Engineer: Our target is an Arc family DNA-binding protein from Sphingomonadaceae. The site is an exposed strand with its neighbouring helices and loops.

Target sequence: MASRYHARQNGGKVTGTSATDDKALIRLPPGMRDELKSLAHAGYRSMNAEIVARLRRDIDREKAASAPSA

Starting minibinder, 93 residues: GAKIKKITFDKDDNTLDIIYDDGTTDVATSSEKGTFSITTSLMKEILSFAKKNKKKESFEGVDDVEQYDDDGNLLHFFYDDKGNVNVEVREAQ

Predicted structure:
């Protein structure tokens, strides 16, 4: 970084009251990050999309197992 | 515990990856490219990780952290008005 200027920033933020709700931080055990990236590449998806798809499938399976048969 | 070994932005997956010396990772995801949220406790670890380079000049009460990853992306960590930690990435030119 060559600049010695202290950058003044207050460039007006877009409202983000719900933007933080679409962000996540997940701690993964050793090796799992690479596994998910490989699976995402095989499916032509981002890592985020791969995780969401797997969670969606598992949540839907859980709901179906718990739903009353009528 | 584990100490941060590397922090990197993955532009293809839109993740911020914090890699620890024990092989675990923190992965931040977002619907917006290059913008993430992390916890205040992780910000403290990032400050410790960056402290080799914190001896430039004192900023008046500023807790911002700027770091380059290996691809030349600039990672900017800062507090928002609610006290949450945000991350913005400027991709390498």
């Amino acid at each position: 970084m060559a600049s010695r200027y202290h950058a003044r920033q207050n460039g007006g933020k877009v409202t983000g009251t719900s933007a933080t709700d679409d962000k996540a931080l997940i701690r993964l055990p050793p090796g799992m990050r690479d596994e998910l990236k490989s699976l995402a590449h095989a499916g032509y998806r981002s890592m985020n999309a791969e995780i969401v798809a797997r969670l969606r499938r598992d949540i839907d399976r859980e709901k179906a197992a718990s739903a009353p048969s009528a | 515990g584990a100490k941060i070994k590397k922090i990197t932005f993955d532009k293809d997956d839109n993740t911020l990856d914090i890699i620890y010396d024990d092989g675990t990772t923190d992965v931040a995801t977002s619907s917006e490219k290059g913008t993430f949220s992390i916890t205040t406790s992780l910000m403290k670890e990032i400050l410790s990780f960056a402290k080799k380079n914190k001896k430039k000049e004192s900023f008046e009460g500023v807790d911002d952290v700027e770091q380059y990853d290996d691809d030349g992306n600039l990672l900017h960590f800062f507090y928002d008005d609610k006290g949450n930690v945000n991350v913005e990435v400027r991709e390498a030119q």

Analyst: All the structures and binding effects we discuss are computed, not measured.

Engineer: The first step makes Val27→Ile and Thr29→Gly in the binder's third strand. Val27 pairs backbones with target Ile26 and rests against Leu28, Arg33 and Met47; Thr29 pairs with target Ala24 and hydrogen-bonds to Asn48. Do these mutations cost us binding?

Analyst: Yes, predicted binding drops, and no reliable pose emerges. Glycine may loosen the strand, or isoleucine may crowd it. The start remains the running best.

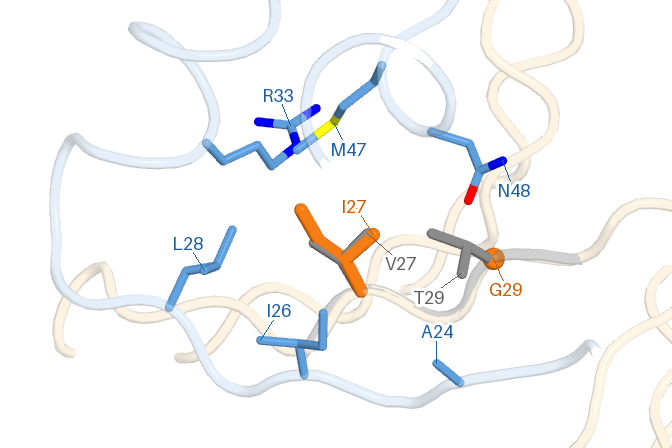
Val27→Ile and Thr29→Gly on the earlier pose near target Ala24, Ile26 and Asn48, with old side chains gray, new ones orange and target residues blue. Each close-up shows one of several predicted models, with close polar atoms joined by dashes; a bond that most other predictions lack is treated as absent in the text.

Engineer: Suppose Asp17→Gly, Val27→Ile, Phe36→Met and Asp64→Ser were present. Asp17 forms salt bridges with target Arg33 and Lys37, Phe36 grazes target Lys23, and Asp64 has no steady contact. Would the binder be poorer?

Analyst: Yes, it is predicted to be poorer, with no settled placement. Removing an acid from that basic patch is one plausible cause.

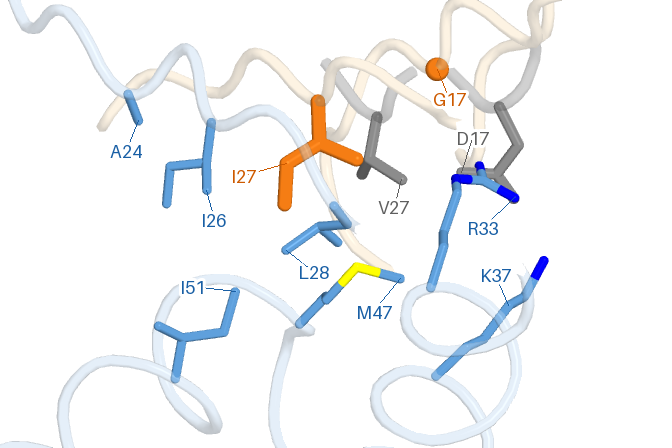
Val27→Ile and Asp17→Gly near target Ile26, Arg33, Lys37 and Met47.

Engineer: Would swapping in Asp10→Phe, Asp22→Ser, Phe36→Asn and Asp64→Gly improve our hit? Asp10 bridges to target Lys37, and binder Asp22 brushes target Pro30.

Analyst: No, a predicted setback, and the pose is uncertain. Phenylalanine cannot keep the salt bridge, but the other mutations could matter as much.

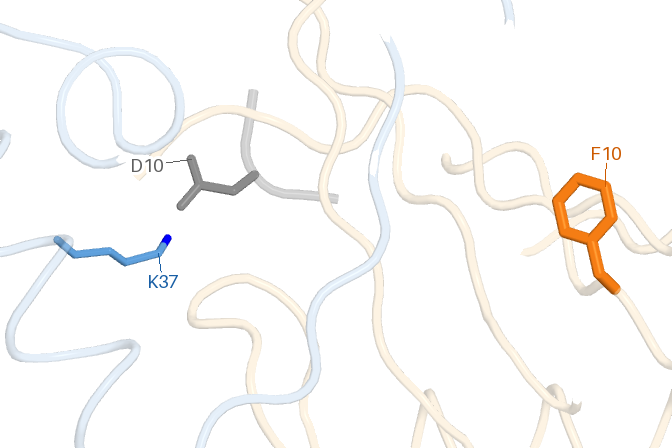
Asp10→Phe on the earlier pose, beside target Lys37.

Engineer: Could Asp13→Glu, Phe36→Tyr, Ile38→Thr and Phe78→Lys give a tighter hold? Asp13 engages target Lys37 and Met47, Ile38 leans on target Leu25, and Phe78 makes no lasting contact.

Analyst: No, the modelled hold is looser, without a clear pose. Threonine may cover Leu25 poorly, or lysine may disturb the binder's fold.

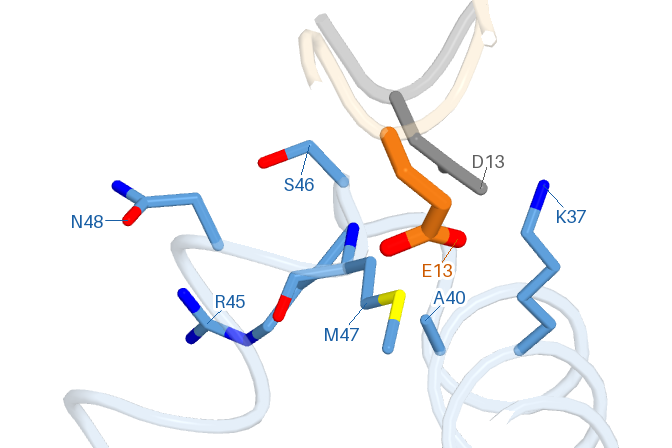
Asp13→Glu on the earlier pose, near target Lys37 and Met47.

Engineer: Asp10→Ser, Asp22→Glu and Phe36→Met revisit the bridge to target Lys37 and the light contacts with Pro30 and Lys23. Do they cost us anything?

Analyst: Yes, computed binding falls. With no dependable pose, the contacts cannot tell us which mutation is responsible.

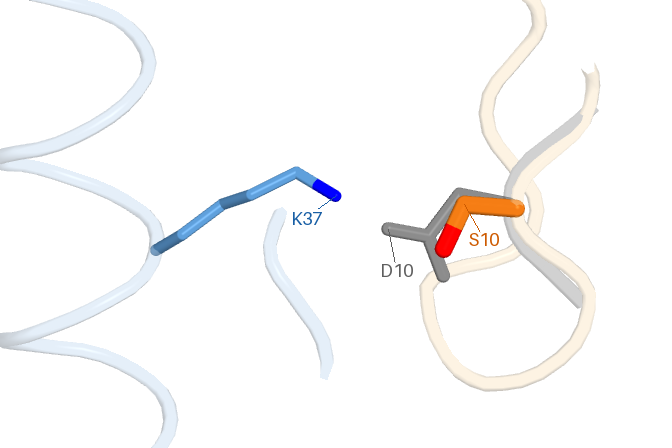
Asp10→Ser on the earlier pose, beside target Lys37.

Engineer: Suppose we have Thr29→Ile and Leu42→Val. Thr29 meets target Ala24 and Asn48, while Leu42, in the binder's helix, rests on target Leu25. A poorer binder?

Analyst: No, a better one by prediction, and the new running best. The pose shifts. Ile29 keeps the backbone pairing and nestles against target Ala24 and Asn48, while Val42 only skims Leu25. Added nonpolar packing may outweigh threonine's lost hydrogen bond, though neither mutation is isolated.

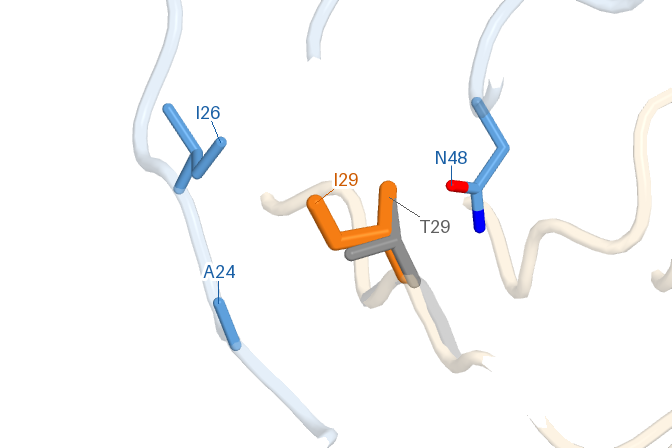
Thr29→Ile near target Ala24, Ile26 and Asn48.

Engineer: Would adding Tyr20→Gln, Asp22→Ile and Ala28→Met improve on that? The old contacts are all faint: Tyr20 with target Arg27, binder Asp22 with target Pro30, and Ala28 with target Ala24 and Leu25.

Analyst: No, a large predicted setback, with no trustworthy pose. Ala28 lies between binder residues that pair with the target's strand, so bulk there may upset the pairing.

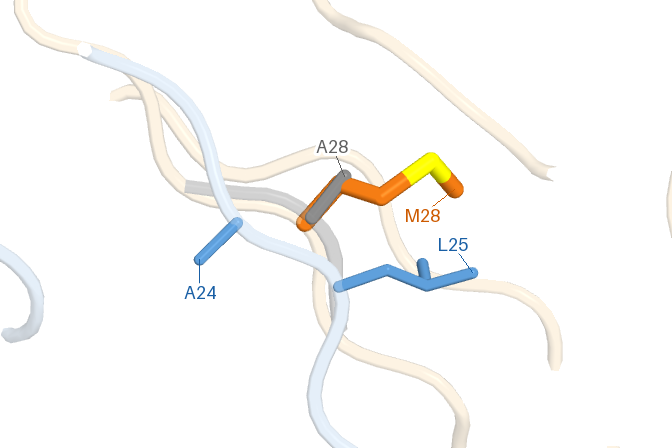
Ala28→Met on the earlier pose, near target Ala24 and Leu25.

Engineer: Could Asp13→Asn, Phe36→Val and Ser37→Glu tighten the hold? Asp13 now touches target Ser46 and hydrogen-bonds to Met47's backbone. Ser37 lies against target Lys23, which Phe36 grazes.

Analyst: No, the expected hold is far looser and the placement unresolved. Neutralizing Asp13 near a basic patch may hurt, and offering Lys23 an acid does not rescue the combination.

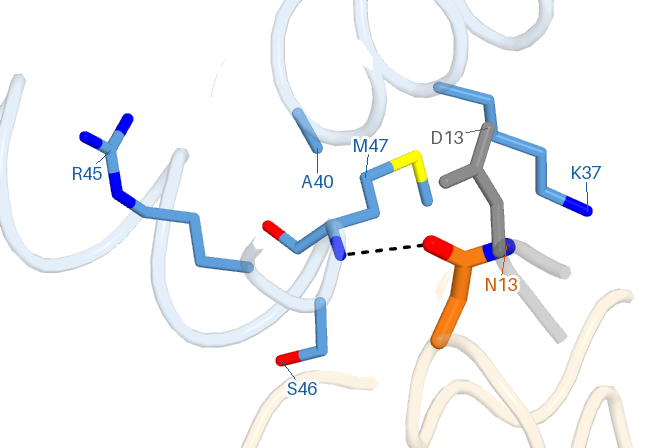
Asp13→Asn near target Lys37, Ser46 and Met47.

Engineer: Do Asp26→Glu, Ala28→Thr and Phe36→Leu cost us binding? Asp26 lies against target Leu25 and forms a salt bridge with Arg27; the other two have only their glancing contacts.

Analyst: Yes, much predicted binding is lost, along with any clear pose. Glutamate keeps the charge but may overreach, and threonine adds bulk at binder position 28.

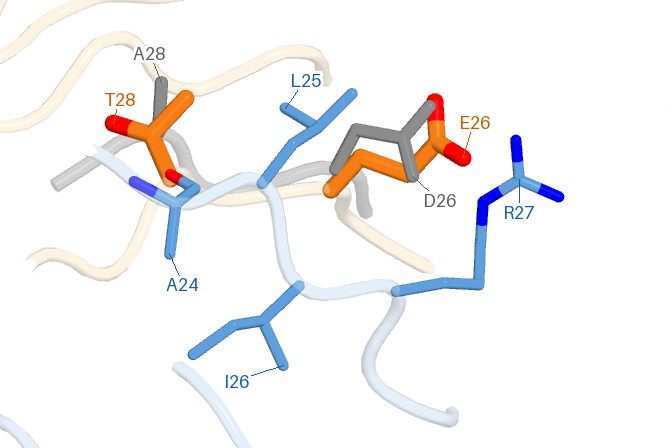
Asp26→Glu and Ala28→Thr on the earlier pose, near target Leu25 and Arg27.

Engineer: Suppose Val27→Ile, Ala28→Val and Ile29→Met were present. This stretch runs along target Ala24 to Ile26, with side chains reaching Met47 and Asn48. Would binding be poorer?

Analyst: Yes, far poorer in the prediction, with no settled pose. Enlarging consecutive side chains may keep the paired strands from closing together.

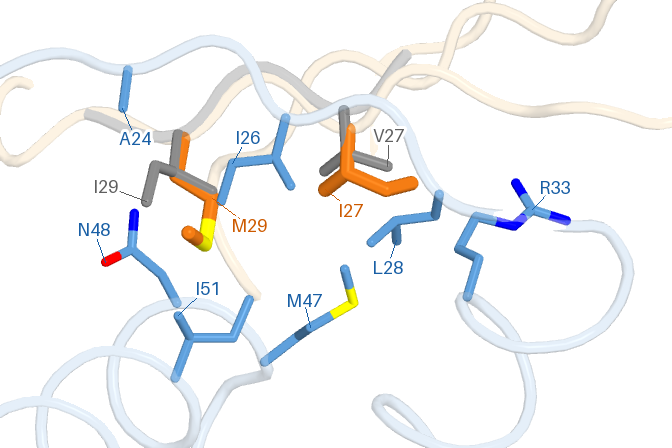
Val27→Ile and Ile29→Met on the earlier pose, near target Ile26, Met47 and Asn48.

Engineer: Would swapping the running best for the Thr15→Val, Ser37→Met variant improve our hit? Thr15 currently has no steady contact, and Ser37 touches target Lys23.

Analyst: Yes, a predicted improvement, and both carry forward. In a shifted pose, Val15 sits against target Met47 and Asn48, and Met37 against Lys23. Binder Asp13 gains a backbone hydrogen bond with target Asn48, and Ile29 reaches target Ile51. Together, the nonpolar replacements seem to seat the binder more snugly.

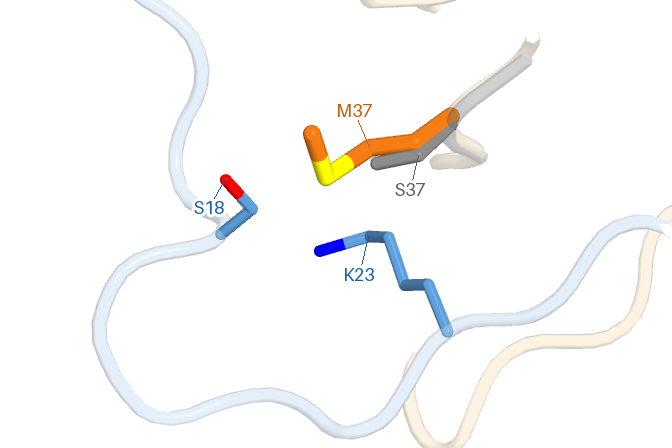
Ser37→Met near target Ser18 and Lys23, with the old binder laid onto the new pose.

Engineer: Could Thr24→Ile, Thr25→Val and Ile29→Leu give a tighter hold? Thr24 touches target Pro30, Thr25 pairs with target Leu28 and touches Arg33, and Ile29 meets target Ala24, Asn48 and Ile51.

Analyst: Yes, a tighter modelled hold, making this the running best. Ile24 spans target Arg27 and Pro30, Val25 keeps threonine's contacts, and Leu29 fits against target Ile26, Asn48 and Ile51. As the pose shifts, Asp10 gains a bridge to target Arg33, while Asp13 and Val15 lose their Asn48 contacts and Tyr20 its packing against Arg27. Better nonpolar coverage probably outweighs those losses.

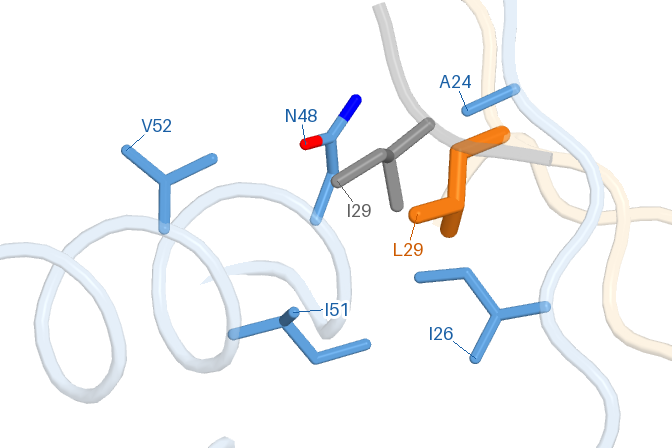
Ile29→Leu near target Ile26, Asn48 and Ile51.

Engineer: Do Phe9→Tyr, Asp10→Glu, Asn14→Glu and Gln67→Met cost us anything? Only Asp10 has steady contacts, its bridges to target Arg33 and Lys37.

Analyst: No, predicted binding rises, and all four carry forward. Glu10 keeps both bridges, and Glu14 hydrogen-bonds to target Ser46 and, through backbone, Asn48. Tyr9 and Met67 make no lasting contact. Asp13 gains backbone bonds with target Met47 and Asn48, and Val15 returns to Asn48, though Leu29 leaves target Ile26. The richer hydrogen bonding may explain the gain.

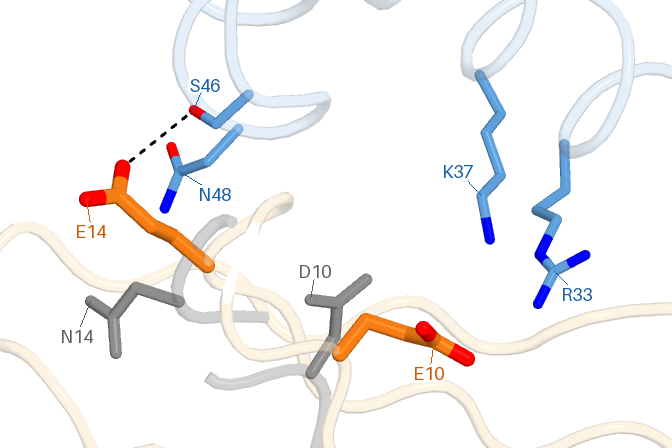
Asp10→Glu and Asn14→Glu near target Arg33, Lys37, Ser46 and Asn48.

Engineer: Suppose Glu10→Tyr and Glu88→Gln were present. Glu10 holds those two bridges, and Glu88 has no regular partner on the target. A poorer binder?

Analyst: No, it is predicted to be about as good, so the running best stays. The pose shifts, Tyr10 merely brushes target Arg33, and Glu14 adds packing against target Asn48. The bridges from position 10 appear dispensable here.

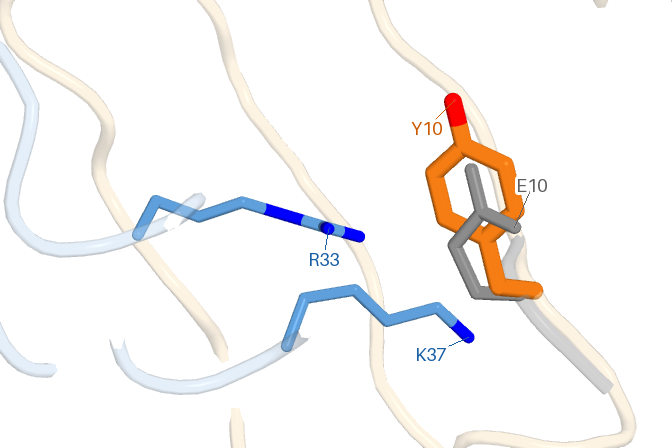
Glu10→Tyr near target Arg33 and Lys37.

Engineer: Would Glu10→Asp, Glu14→Asp, Asp26→Ser and Ile38→Arg improve our hit? On the target, Glu10 engages Arg33 and Lys37, Glu14 meets Ser46 and Asn48, Asp26 bridges to Arg27, and Ile38 covers Leu25.

Analyst: No, a large computed setback, with no reliable pose. Asp10 serves in earlier designs, so likelier causes are the lost Arg27 bridge, a charge against Leu25, or shorter reach at position 14.

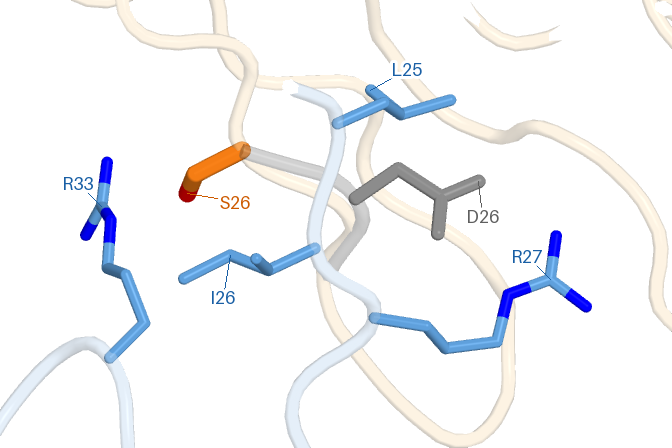
Asp26→Ser on the earlier pose, near target Leu25 and Arg27.

Engineer: Could Ile19→Val, Ala28→Ile, Ser30→Ala and Glu88→Lys tighten the hold? Ile19 grazes target Arg33, Ala28 grazes target Ala24 and Leu25, Ser30 has a backbone hydrogen bond to target Asn48, and Glu88 has no steady contact.

Analyst: No, the predicted hold is far looser. Ile28 presses on target Leu25, Ala30 keeps its bond, and Val19 loses contact. The pose shifts, breaking backbone bonds from Asp13 to target Met47 and from Ser31 to target Asp22, and pulling Ile24 off target Pro30. Bulk at position 28 may lever the binder out of place.

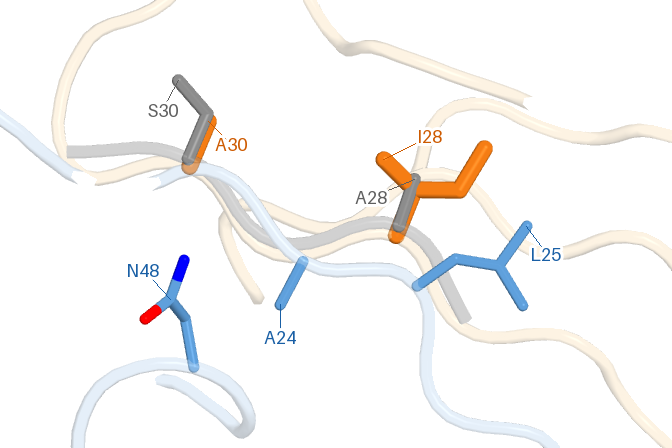
Ser30→Ala and Ala28→Ile near target Ala24, Leu25 and Asn48, with the old binder laid onto the new pose.

Engineer: Do Gly23→Thr, Ala28→Val and Glu88→Asn cost us binding? Gly23 skims target Pro29, Pro30 and Gly31; the other two sit as before.

Analyst: Yes, predicted binding falls sharply, leaving the pose undefined. Branched side chains may not fit where glycine and alanine approach the target.

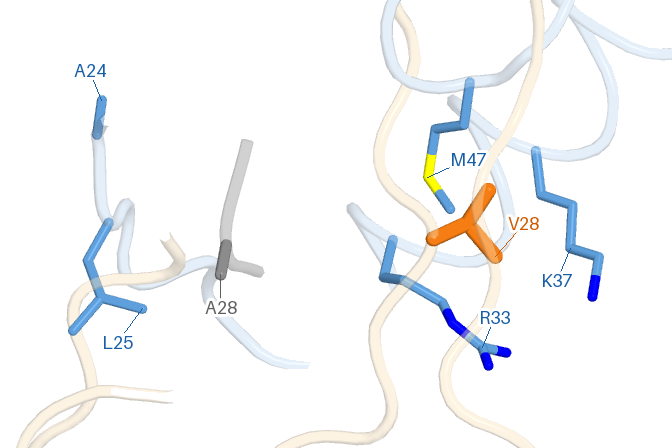
Ala28→Val on the earlier pose, near target Ala24 and Leu25.

Engineer: Suppose we have Glu10→Met, Asp13→Glu and Met37→Arg. Glu10 bridges to target Arg33 and Lys37, Asp13 engages target Lys37, Met47 and Asn48, and Met37 touches target Thr20 and Lys23. Poorer?

Analyst: No, about as good by prediction, and the running best stays. In a shifted pose, Met10 and Glu13 make no salt bridges, but Glu13 keeps the backbone bonds and Arg37 bridges to target Asp21. That bridge may compensate, or the backbone bonds may simply matter more.

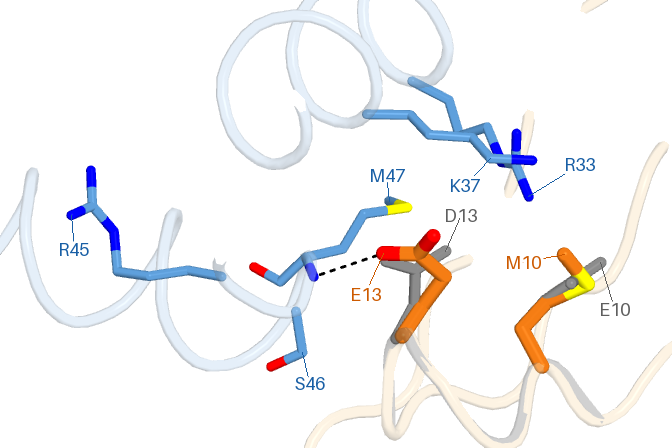
Asp13→Glu and Glu10→Met near target Arg33, Lys37 and Met47, with the old binder laid onto the new pose.

Engineer: Would Gly23→Gln, Ser31→Thr, Thr35→Val and Ile38→Arg improve our hit? Gly23 skims the target's Pro30 loop, Ser31 pairs backbones with target Asp22, Thr35 brushes target Lys23, and Ile38 covers target Leu25.

Analyst: No, a large predicted setback, without a convincing pose. Crowding at the loop or arginine against Leu25 could explain it, but the effects cannot be separated.

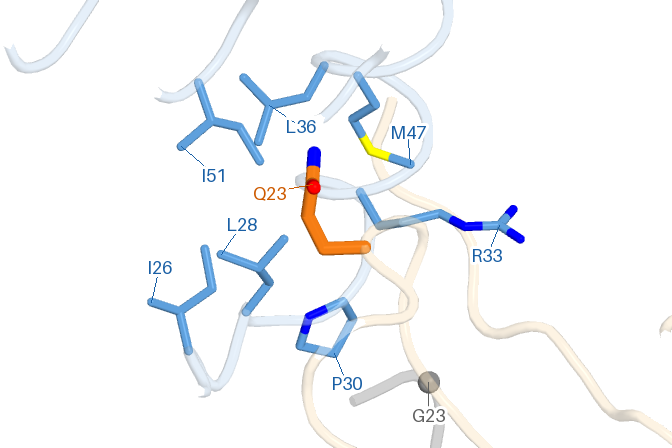
Gly23→Gln on the earlier pose, near target Leu28, Pro30 and Arg33.

Engineer: Which design is best overall?

Analyst: The one carrying Tyr9, Glu10, Glu14, Val15, Ile24, Val25, Leu29, Met37, Val42 and Met67. It is predicted to bind far better than the start, with a confidently modelled interface.

Its sequence: GAKIKKITYEKDDEVLDIIYDDGIVDVALSSEKGTFMITTSVMKEILSFAKKNKKKESFEGVDDVEMYDDDGNLLHFFYDDKGNVNVEVREAQ

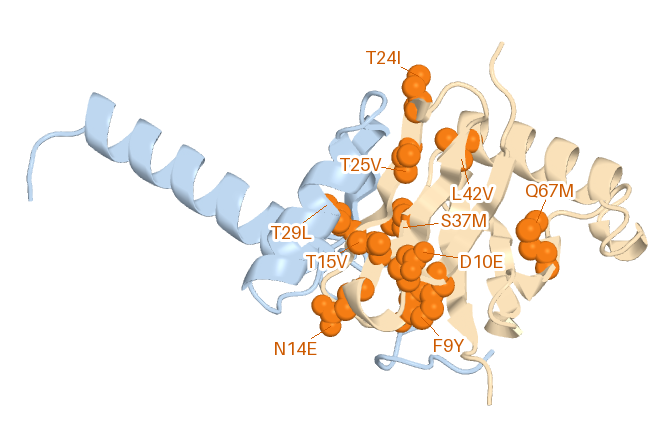
The whole final complex, target pale blue and binder pale orange, with side chains that differ from the start as orange spheres.

Engineer: So what does this target want from a binder?

Analyst: The predictions favor a strand paired with the target's own: binder Val25, Val27, Leu29 and the adjoining Ser31 bond to the backbone of target Leu28, Ile26, Ala24 and Asp22. Around it they favor nonpolar side chains, with Val15 on target Met47, Ile24 on Pro30, Leu29 on Ile51, Met37 along Lys23 and Ile38 on Leu25.

They also favor acids at binder positions 17 and 26, facing target Arg33 and Arg27, and hydrogen bonds from positions 13 and 14 to target Ser46 through Asn48. Position 10 can tolerate losing its charge once the rest is in place.

They argue against enlarging binder Gly23, Val27 or Ala28, making Ile38 polar, replacing Phe36, or putting glycine at position 29. Those mutations always come with others, so each is a caution rather than a proven cause.